Shaping a nanobody against an SCP2 domain protein

The target is an SCP2 sterol-binding domain-containing protein from Actinomycetota, and the binder is a nanobody, a single antibody domain with three binding loops, CDR1 to CDR3.

Target sequence: MTTGTSERRRSPAAAFFDDLAGRGCEPLLKNVSGTIRFDLDDGGRVEHWSVSIDEGDVAVSHSRARADAVIRLAKSTFEGMIGGRVNAMAATLRGELVAEGDLSLMTMFQRVFPGPAGT

Starting nanobody: QVQLVESGGGLVQAGGSLRLSCAASGSISSIDMMGWYRQAPGKQREVVATSYSEGNTNYADSVKGRFTISRDNDKNTVDLQMNNLKPEDTADYYCRAVIEGDDYYDEAYWGQGTQVTVSS

Folding the sequences together gives this model.
Amino acid sequence: MTTGTSERRRSPAAAFFDDLAGRGCEPLLKNVSGTIRFDLDDGGRVEHWSVSIDEGDVAVSHSRARADAVIRLAKSTFEGMIGGRVNAMAATLRGELVAEGDLSLMTMFQRVFPGPAGT
Amino acid sequence: QVQLVESGGGLVQAGGSLRLSCAASGSISSIDMMGWYRQAPGKQREVVATSYSEGNTNYADSVKGRFTISRDNDKNTVDLQMNNLKPEDTADYYCRAVIEGDDYYDEAYWGQGTQVTVSS
């Protein structure tokens, strides 16, 4: 239950992860298991968002713990991706996204990002 | 509390080489990433190359095969060897370090920059 705190002013990135975790089960990830950590860089700090997936059941934490995949990118780029303005593959080819670890897990996770605007 | 000092910039002719160096000093716990970024006049700052503590490196597509990043964890330094320089490599080059913090955040620091000018 919200108490009128700063919840409505959360960054788009935080809202995305909170929403994902609040669903519990994400159908687009139903056959996906593993842990992905997103390191979001805002210029002054790097935020950690760890996403644990167990056959589509999603939990999110801020842990810096080891993950099966680690994705590093600017926070603004990530927010463009969740807003449908930035294509993840294109960002990777431009060197705007640094990915390590399980590439198939990363590919499957991108399903939760919206497609290009206007569709 | 953490200072990054770049050196090695200057004027060079196209096809030439330069080596940039950056040293981190101050209250340094553990450095996760050191890297080089650049900003040309009128453009946004962009990544050039990054080196992570586990030895992984990444390069912008525009510099692959020409630039090499190397890191010395004992000295807390990162170097960028720039070969076959082109006029489009002209920019202010900035060192960056990301230092381990808590579970929520790592802290990021920037150097003051060093100018590289590549003449045609």
């Amino acid at each position: 239950m919200t108490t009128g705190t700063s919840e409505r002013r959360r960054s788009p990135a935080a809202a995305f992860f909170d929403d994902l975790a609040g669903r519990g089960c994400e159908p687009l990830l139903k056959n996906v298991s593993g842990t992905i950590r997103f390191d979001l860089d805002d210029g002054g700090r790097v935020e950690h968002w760890s996403v644990s997936i167990d056959e589509g059941d999603v939990a999110v934490s801020h842990s810096r713990a080891r993950a099966d995949a680690v994705i590093r990118l600017a926070k603004s780029t990530f927010e463009g991706m969740i807003g449908g303005r930035v294509n993840a593959m294109a960002a990777t080819l431009r060197g705007e996204l640094v990915a390590e670890g399980d590439l198939s897990l990363m590919t499957m996770f991108q399903r939760v990002f919206p497609g290009p605007a206007g569709t | 509390q953490v200072q990054l000092v770049e050196s090695g910039g200057g004027l060079v002719q196209a096809g030439g080489s330069l080596r940039l160096s950056c040293a981190a000093s101050g209250s340094i716990s553990s450095i996760d990433m050191m890297g080089w970024y650049r900003q040309a006049p009128g453009k946004q700052r962009e990544v050039v190359a990054t080196s992570y503590s586990e030895g992984n490196t990444n390069y912008a597509d525009s510099v692959k095969g020409r630039f090499t990043i190397s890191r010395d964890n004992d000295k807390n330094t990162v170097d960028l060897q720039m070969n076959n320089l082109k006029p489009e490599d002209t920019a202010d080059y900035y060192c960056r370090a990301v230092i381990e913090g808590d579970d929520y955040y790592d802290e990021a620091y920037w150097g003051q920059g060093t100018q590289v000018t590549v003449s045609s």

The site on the target includes strand residues Asp39, Asp41, Arg45 to His48, Arg72, Val98 and Glu100, and loop residues Gly43, Gly44, His62 to Arg64 and Gly95. Numbering is sequential along each chain and follows no antibody scheme. Every structure and every effect on binding here comes from a computer model and its assessment of the interface, not from measurement. Each variant is compared with the parent sequence, meaning the best design so far.

The starting nanobody has no reliable position on the target. What do Y52L in CDR2 and Y105N and D106N in CDR3 do to it?

Prediction: They are expected to be harmful. Two aromatic rings and a negative charge are removed, but with neither design reliably placed, there are no contacts to explain the result.

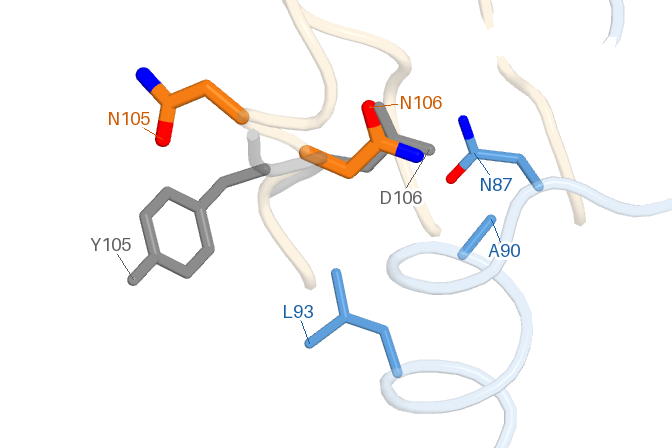
Overlay of D106N and Y105N with target Asn87, Ala90 and Leu93, showing old side chains in gray, new ones in orange and target residues in blue. In every panel, a dashed line is a polar contact in that particular model; a bond that most other predictions lack is treated as absent in the text.

What about Y52V alone, which exchanges the CDR2 tyrosine for a small, branched side chain?

Prediction: The variant is inferior by the score. Its position remains uncertain, so a need for the larger ring is only a guess.

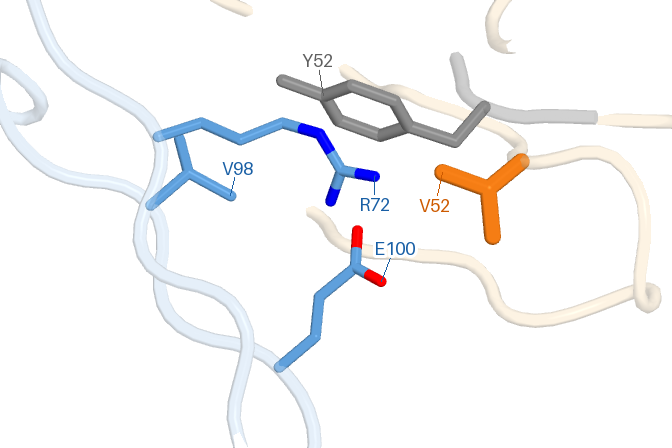
Y52V with target Arg72, Val98 and Glu100.

How does CDR3 respond to D103T, Y104H and Y105T, which replace an acid and two tyrosines that have no established partners?

Prediction: Modelled binding diminishes. No dependable complex emerges, and the effects of the three replacements cannot be separated.

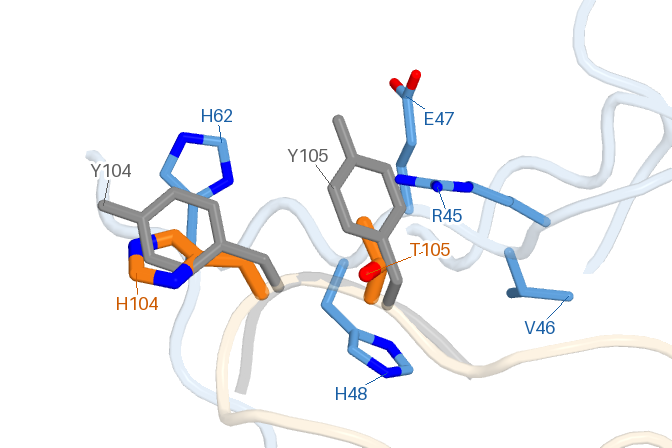
Y104H and Y105T with target Arg45 to His48 and His62.

What happens with Y52N in CDR2 and the somewhat larger side chains of D106E and A108V in CDR3?

Prediction: The combination is predicted to be harmful. The nanobody still has no settled position from which to read a cause.

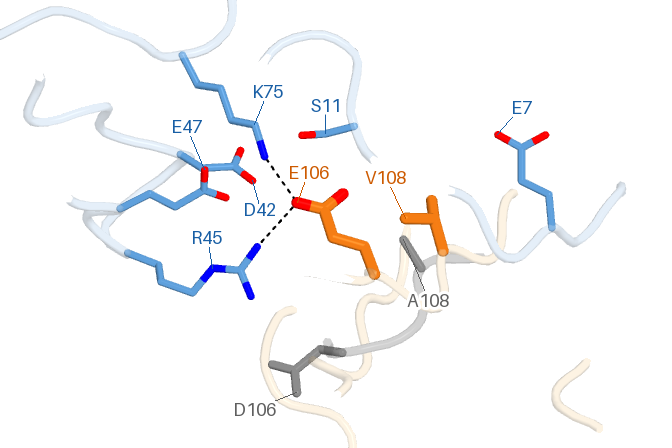
Overlay of D106E and A108V with target Asp42, Arg45 and Glu47.

Does it matter if binder Tyr52 gives up just its hydroxyl group, in Y52F?

Prediction: The replacement is predicted to be harmless but brings no gain, so tyrosine stays. The placement is still unresolved, though the contrast with valine suggests that the ring matters more than the hydroxyl.

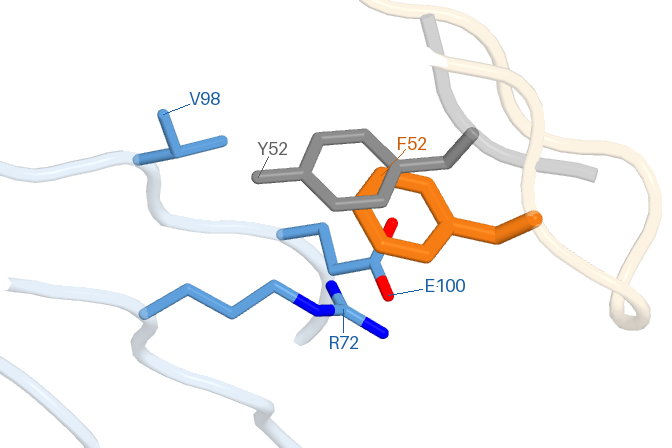
Y52F with target Arg72, Val98 and Glu100.

What if the binder becomes more positive through D32S in CDR1 and D103R in CDR3, and gains hydrophobic bulk through A108L?

Prediction: This variant is inferior by the score. It too lacks a trustworthy binding position, leaving the reason open.

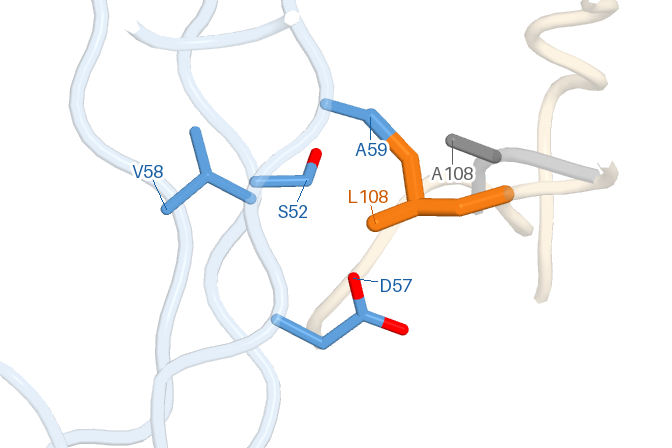
Overlay of A108L with target Ser52, Asp57, Val58 and Ala59.

What does A108D do, putting an acid in place of a small, neutral CDR3 residue?

Prediction: It is expected to diminish binding. Either the charge or the size may be unwelcome, and no reliable contacts distinguish the two.

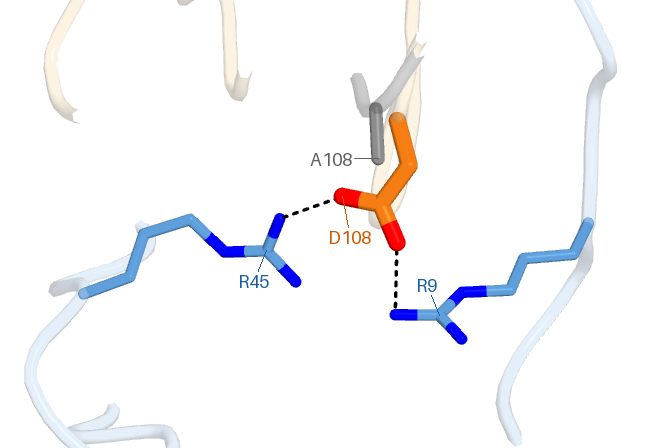
Overlay of A108D with target Arg9 and Arg45.

How does Y52F fare alongside Y104D and Y105L, which turn neighboring CDR3 tyrosines into an acid and a leucine?

Prediction: The set is predicted to be harmful, again without a clear placement. Since Y52F alone is neutral, the CDR3 replacements are the likelier cause.

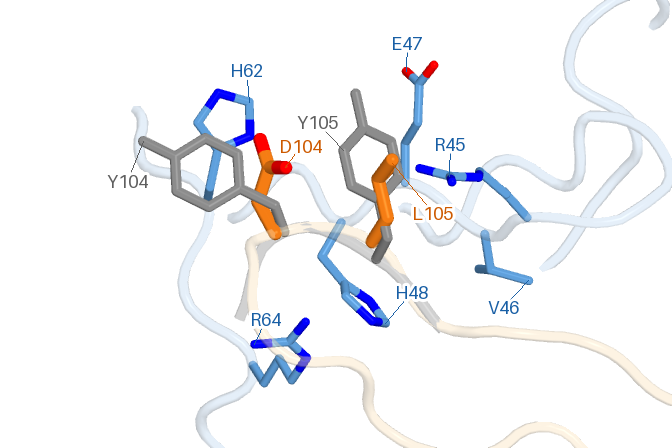
Y104D and Y105L with target Arg45, Glu47, His62 and Arg64.

The parent sequence is still the starting one. What if two of its acids become small hydroxyl-bearing residues, through E54S in CDR2 and D103T in CDR3?

Prediction: The pair is predicted to stabilize the complex, and both replacements enter the parent sequence. The nanobody now takes a definite position, with its Ser54 hydrogen-bonding to target Glu100 and its Thr103 grazing target His62 and Arg64. A glutamate at 54 would plausibly repel target Glu100, whereas serine can donate a hydrogen bond to it. Neither replacement is tested alone, however.

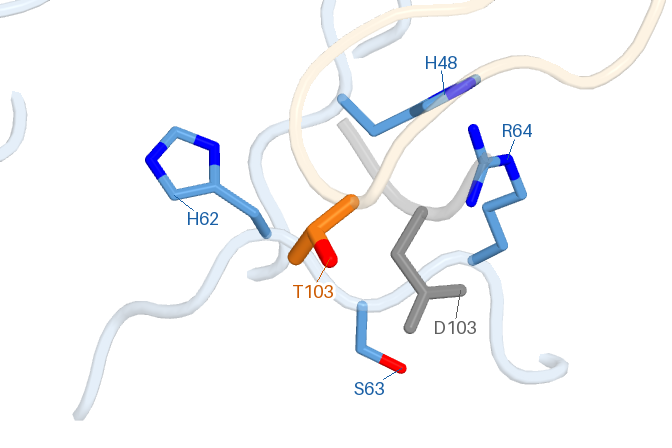
D103T with target His48, His62, Ser63 and Arg64.

Binder Tyr105 rests against target Arg45 and Glu47 and makes a backbone hydrogen bond to Arg64. Binder Asp106 pairs its backbone with target Val46, lies against and hydrogen-bonds to His48, and forms a salt bridge with Arg64. What follows from Y105L and D106P?

Prediction: They are predicted to destabilize the complex greatly, and the defined position disappears. Proline has neither a backbone NH for strand pairing nor a charge to attract arginine, so it is a likely cause, although the missing tyrosine ring may contribute.

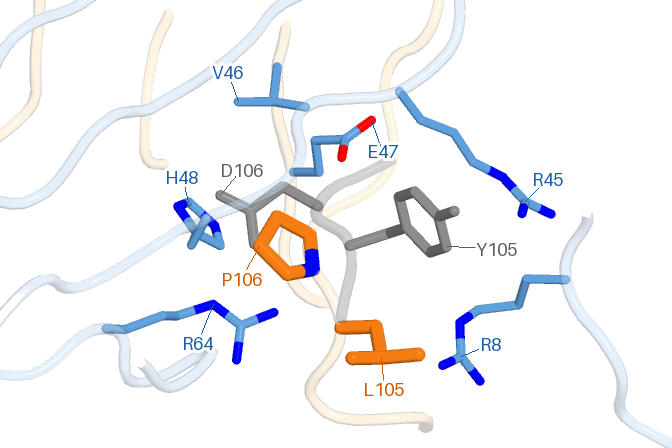
Overlay of Y105L and D106P with target Arg45 to His48 and Arg64.

In CDR3, Arg96 forms a salt bridge with target Asp41 and a hydrogen bond to the Gly43 backbone, while binder Ala108 nestles against target Gly44, backbone bonded to backbone. What comes of R96S and A108P, together with D106G at the aspartate that holds target His48 and Arg64?

Prediction: Computed binding falls sharply, and the nanobody can no longer be placed reliably. The side chains behind two salt bridges are gone, and proline may disrupt the backbone pairing, but the share of each is unknown.

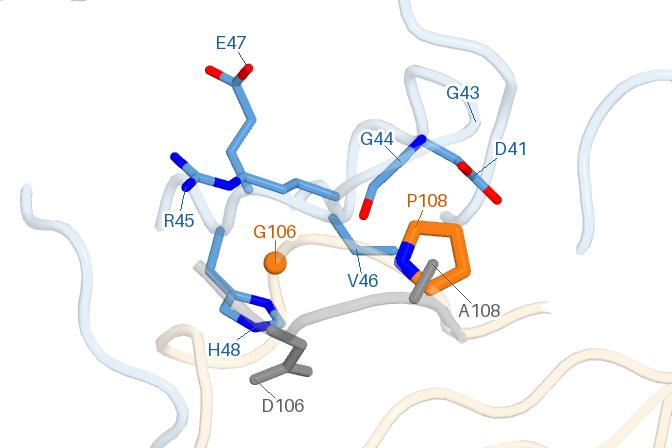
Overlay of D106G and A108P with target Gly44, Val46 and His48.

What does R96D do alone, reversing the charge that faces target Asp41?

Prediction: It is expected to destabilize the complex. No convincing placement remains, probably because an attractive pair of charges becomes a repulsive one.

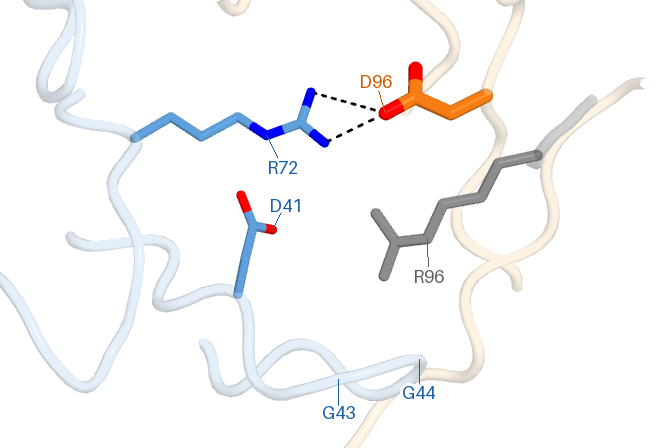
R96D with target Asp41, Gly43, Gly44 and Arg72.

Asn58 in CDR2 leans on target Val98. How does N58H fare?

Prediction: It is predicted to boost binding and joins the parent sequence. His58 touches the same valine, and its ring may offer a broader surface to that nonpolar side chain. The gain comes even though binder Glu107 loses its salt bridge with target Arg45.

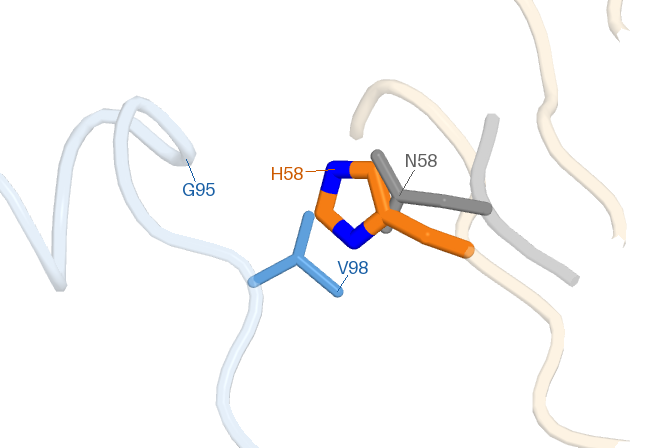
N58H with target Gly95 and Val98.

Nearby, binder Asn56 both lies against target Glu100 and hydrogen-bonds to it. What is the effect of N56S?

Prediction: The variant is about level by the score and is not kept. Serine retains the hydrogen bond with less surface contact, which suggests that this position tolerates a smaller residue.

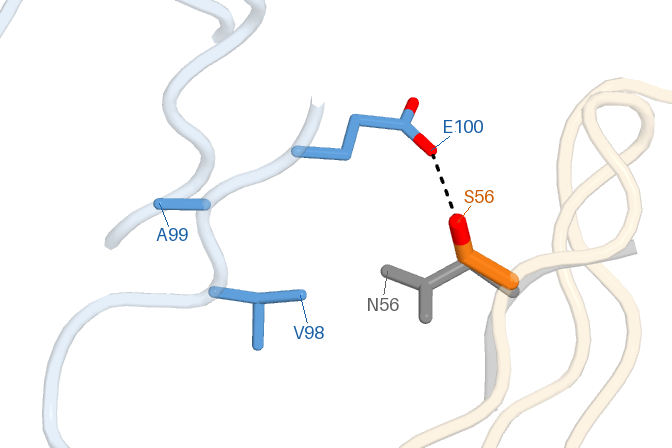
N56S with target Val98, Ala99 and Glu100.

Ser30 in CDR1 has no steady partner, Asn56 still meets target Glu100, and Asp102 in CDR3 makes a backbone hydrogen bond to target Arg64. What do S30R, N56V and D102S do together?

Prediction: They are predicted to be helpful, and all three are carried forward. Arg30 finds no lasting contact, Val56 sits against target Glu100 without a hydrogen bond, and Ser102 keeps the backbone bond. The salt bridge from binder Glu107 to target Arg45 returns. A hydrogen bond at 56 thus seems dispensable, but the contacts do not reveal which replacement helps.

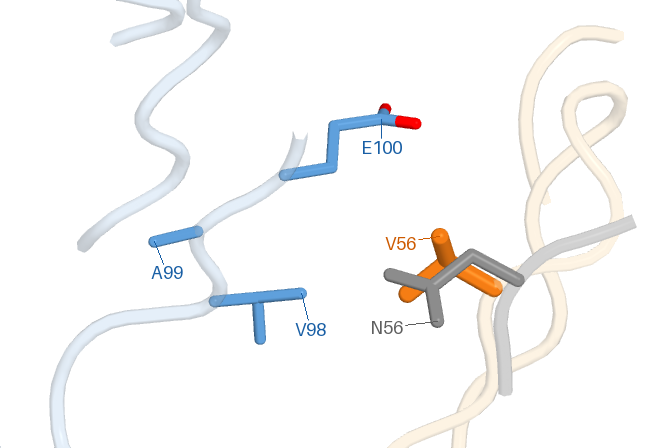
N56V with target Val98, Ala99 and Glu100.

The binder's own Val98, in CDR3, touches target Val46, while its Asp106 engages target Val46, His48 and Arg64. What happens with V98F and D106R?

Prediction: The variant is far inferior by the score and has no dependable position. Arginine would bring positive charge toward target Arg64, and phenylalanine may crowd the contact between the valines. Either could be responsible.

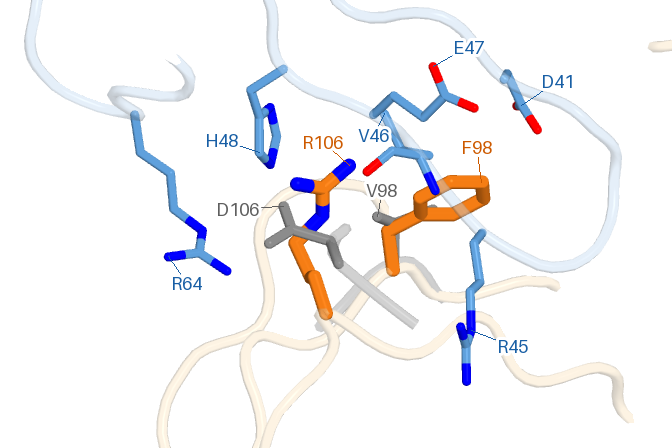
Overlay of V98F and D106R with target Val46, His48 and Arg64.

How does R96E fare, offering an acid longer than aspartate where binder Arg96 meets target Asp41 and Gly43?

Prediction: It is predicted to be very harmful. The nanobody shifts, and Glu96 gains a salt bridge with target Arg72 but lies close to the like charge of Asp41. Binder Asp32 and Tyr52 lose their contacts with target Arg72, and binder Ser54 loses its bond to target Glu100. Together with R96D, this suggests that position 96 needs a positive charge, and that a new salt bridge can cost contacts in other loops.

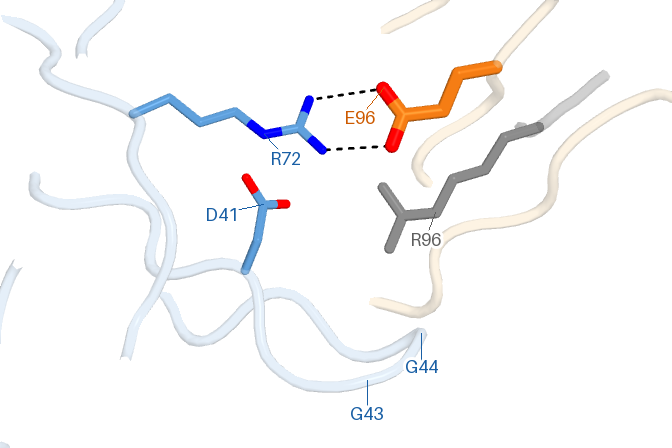
R96E with target Asp41, Gly43, Gly44 and Arg72.

Tyr104 in CDR3 lies against target His62. What does Y104R do?

Prediction: It is expected to diminish binding. The nanobody adopts a different position, in which Arg104 only brushes target Ser52. A flat ring probably suits the original spot better than a flexible, positive side chain near target Arg64.

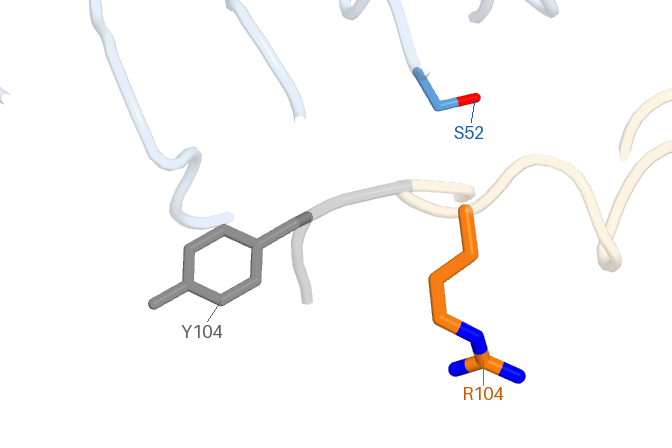
Overlay of Y104R with target Ser52.

Gly101 in CDR3 makes only glancing contact with target Arg64. What comes of giving it a bulky, branched side chain in G101I?

Prediction: The modelled complex is stabilized, and the replacement is kept. Ile101 has no steady target contact, but binder Thr103 gains a backbone-to-backbone hydrogen bond with target Arg64. Meanwhile binder Tyr105 and Glu107 lose close packing with target Glu47 and Arg45, respectively, and binder Trp110 loses a hydrogen bond to the target's Gly43 backbone. The benefit may be indirect, with isoleucine restricting a loop that glycine leaves flexible.

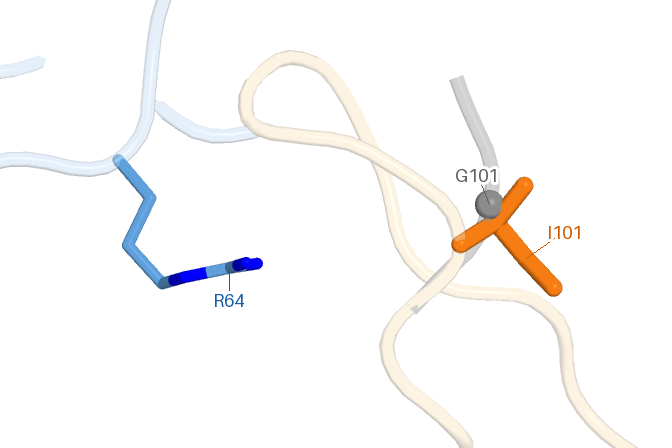
G101I with target Arg64.

The best design overall carries S30R, E54S, N56V, N58H, G101I, D102S and D103T. It is far superior to the start by the score, and its interface is predicted with confidence.

Final nanobody: QVQLVESGGGLVQAGGSLRLSCAASGSISRIDMMGWYRQAPGKQREVVATSYSSGVTHYADSVKGRFTISRDNDKNTVDLQMNNLKPEDTADYYCRAVIEISTYYDEAYWGQGTQVTVSS

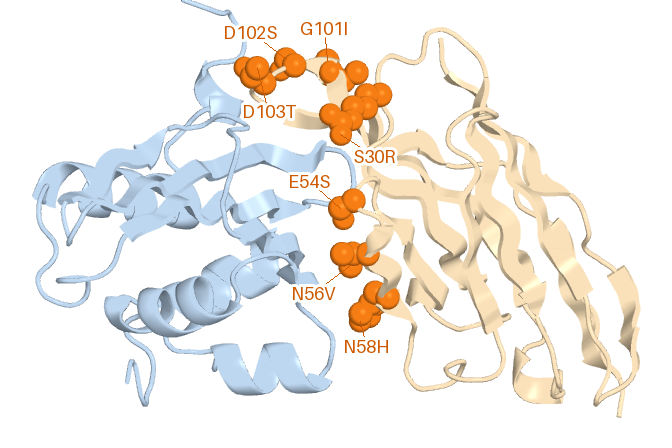
The whole final complex, with the target in pale blue, the binder in pale orange and side chains that differ from the start as orange spheres.

What does this target want from a binder? The predictions favor a CDR3 that runs along the target backbone, with binder residues 103, 104, 106 and 108 hydrogen-bonded to the backbones of target Arg64, His48, Val46 and Gly44, respectively. They also favor matched charges: binder Arg96 for target Asp41, binder Glu100 and Asp106 for target Arg64, binder Glu107 for target Arg45, and binder Asp32 for target Arg72. Of these, only Arg96 is tested alone. Binder Val98, Tyr104 and Tyr105 supply packing, and isoleucine is preferred over glycine at 101.

In CDR2, the predictions favor an aromatic ring at 52 against target Arg72 and Val98, and a small, neutral hydrogen-bond donor at 54 facing target Glu100. Histidine suits 58, where in the final model it touches target Val98 and bonds to the Gly95 backbone. Position 56 is more permissive.

The predictions argue against an acid at 96, aspartate at 108, valine at 52 and arginine at 104. Less directly, since the evidence comes from combined replacements, they also argue against losing Asp106 or the ring at 105, and against proline where CDR3 pairs with the target backbone.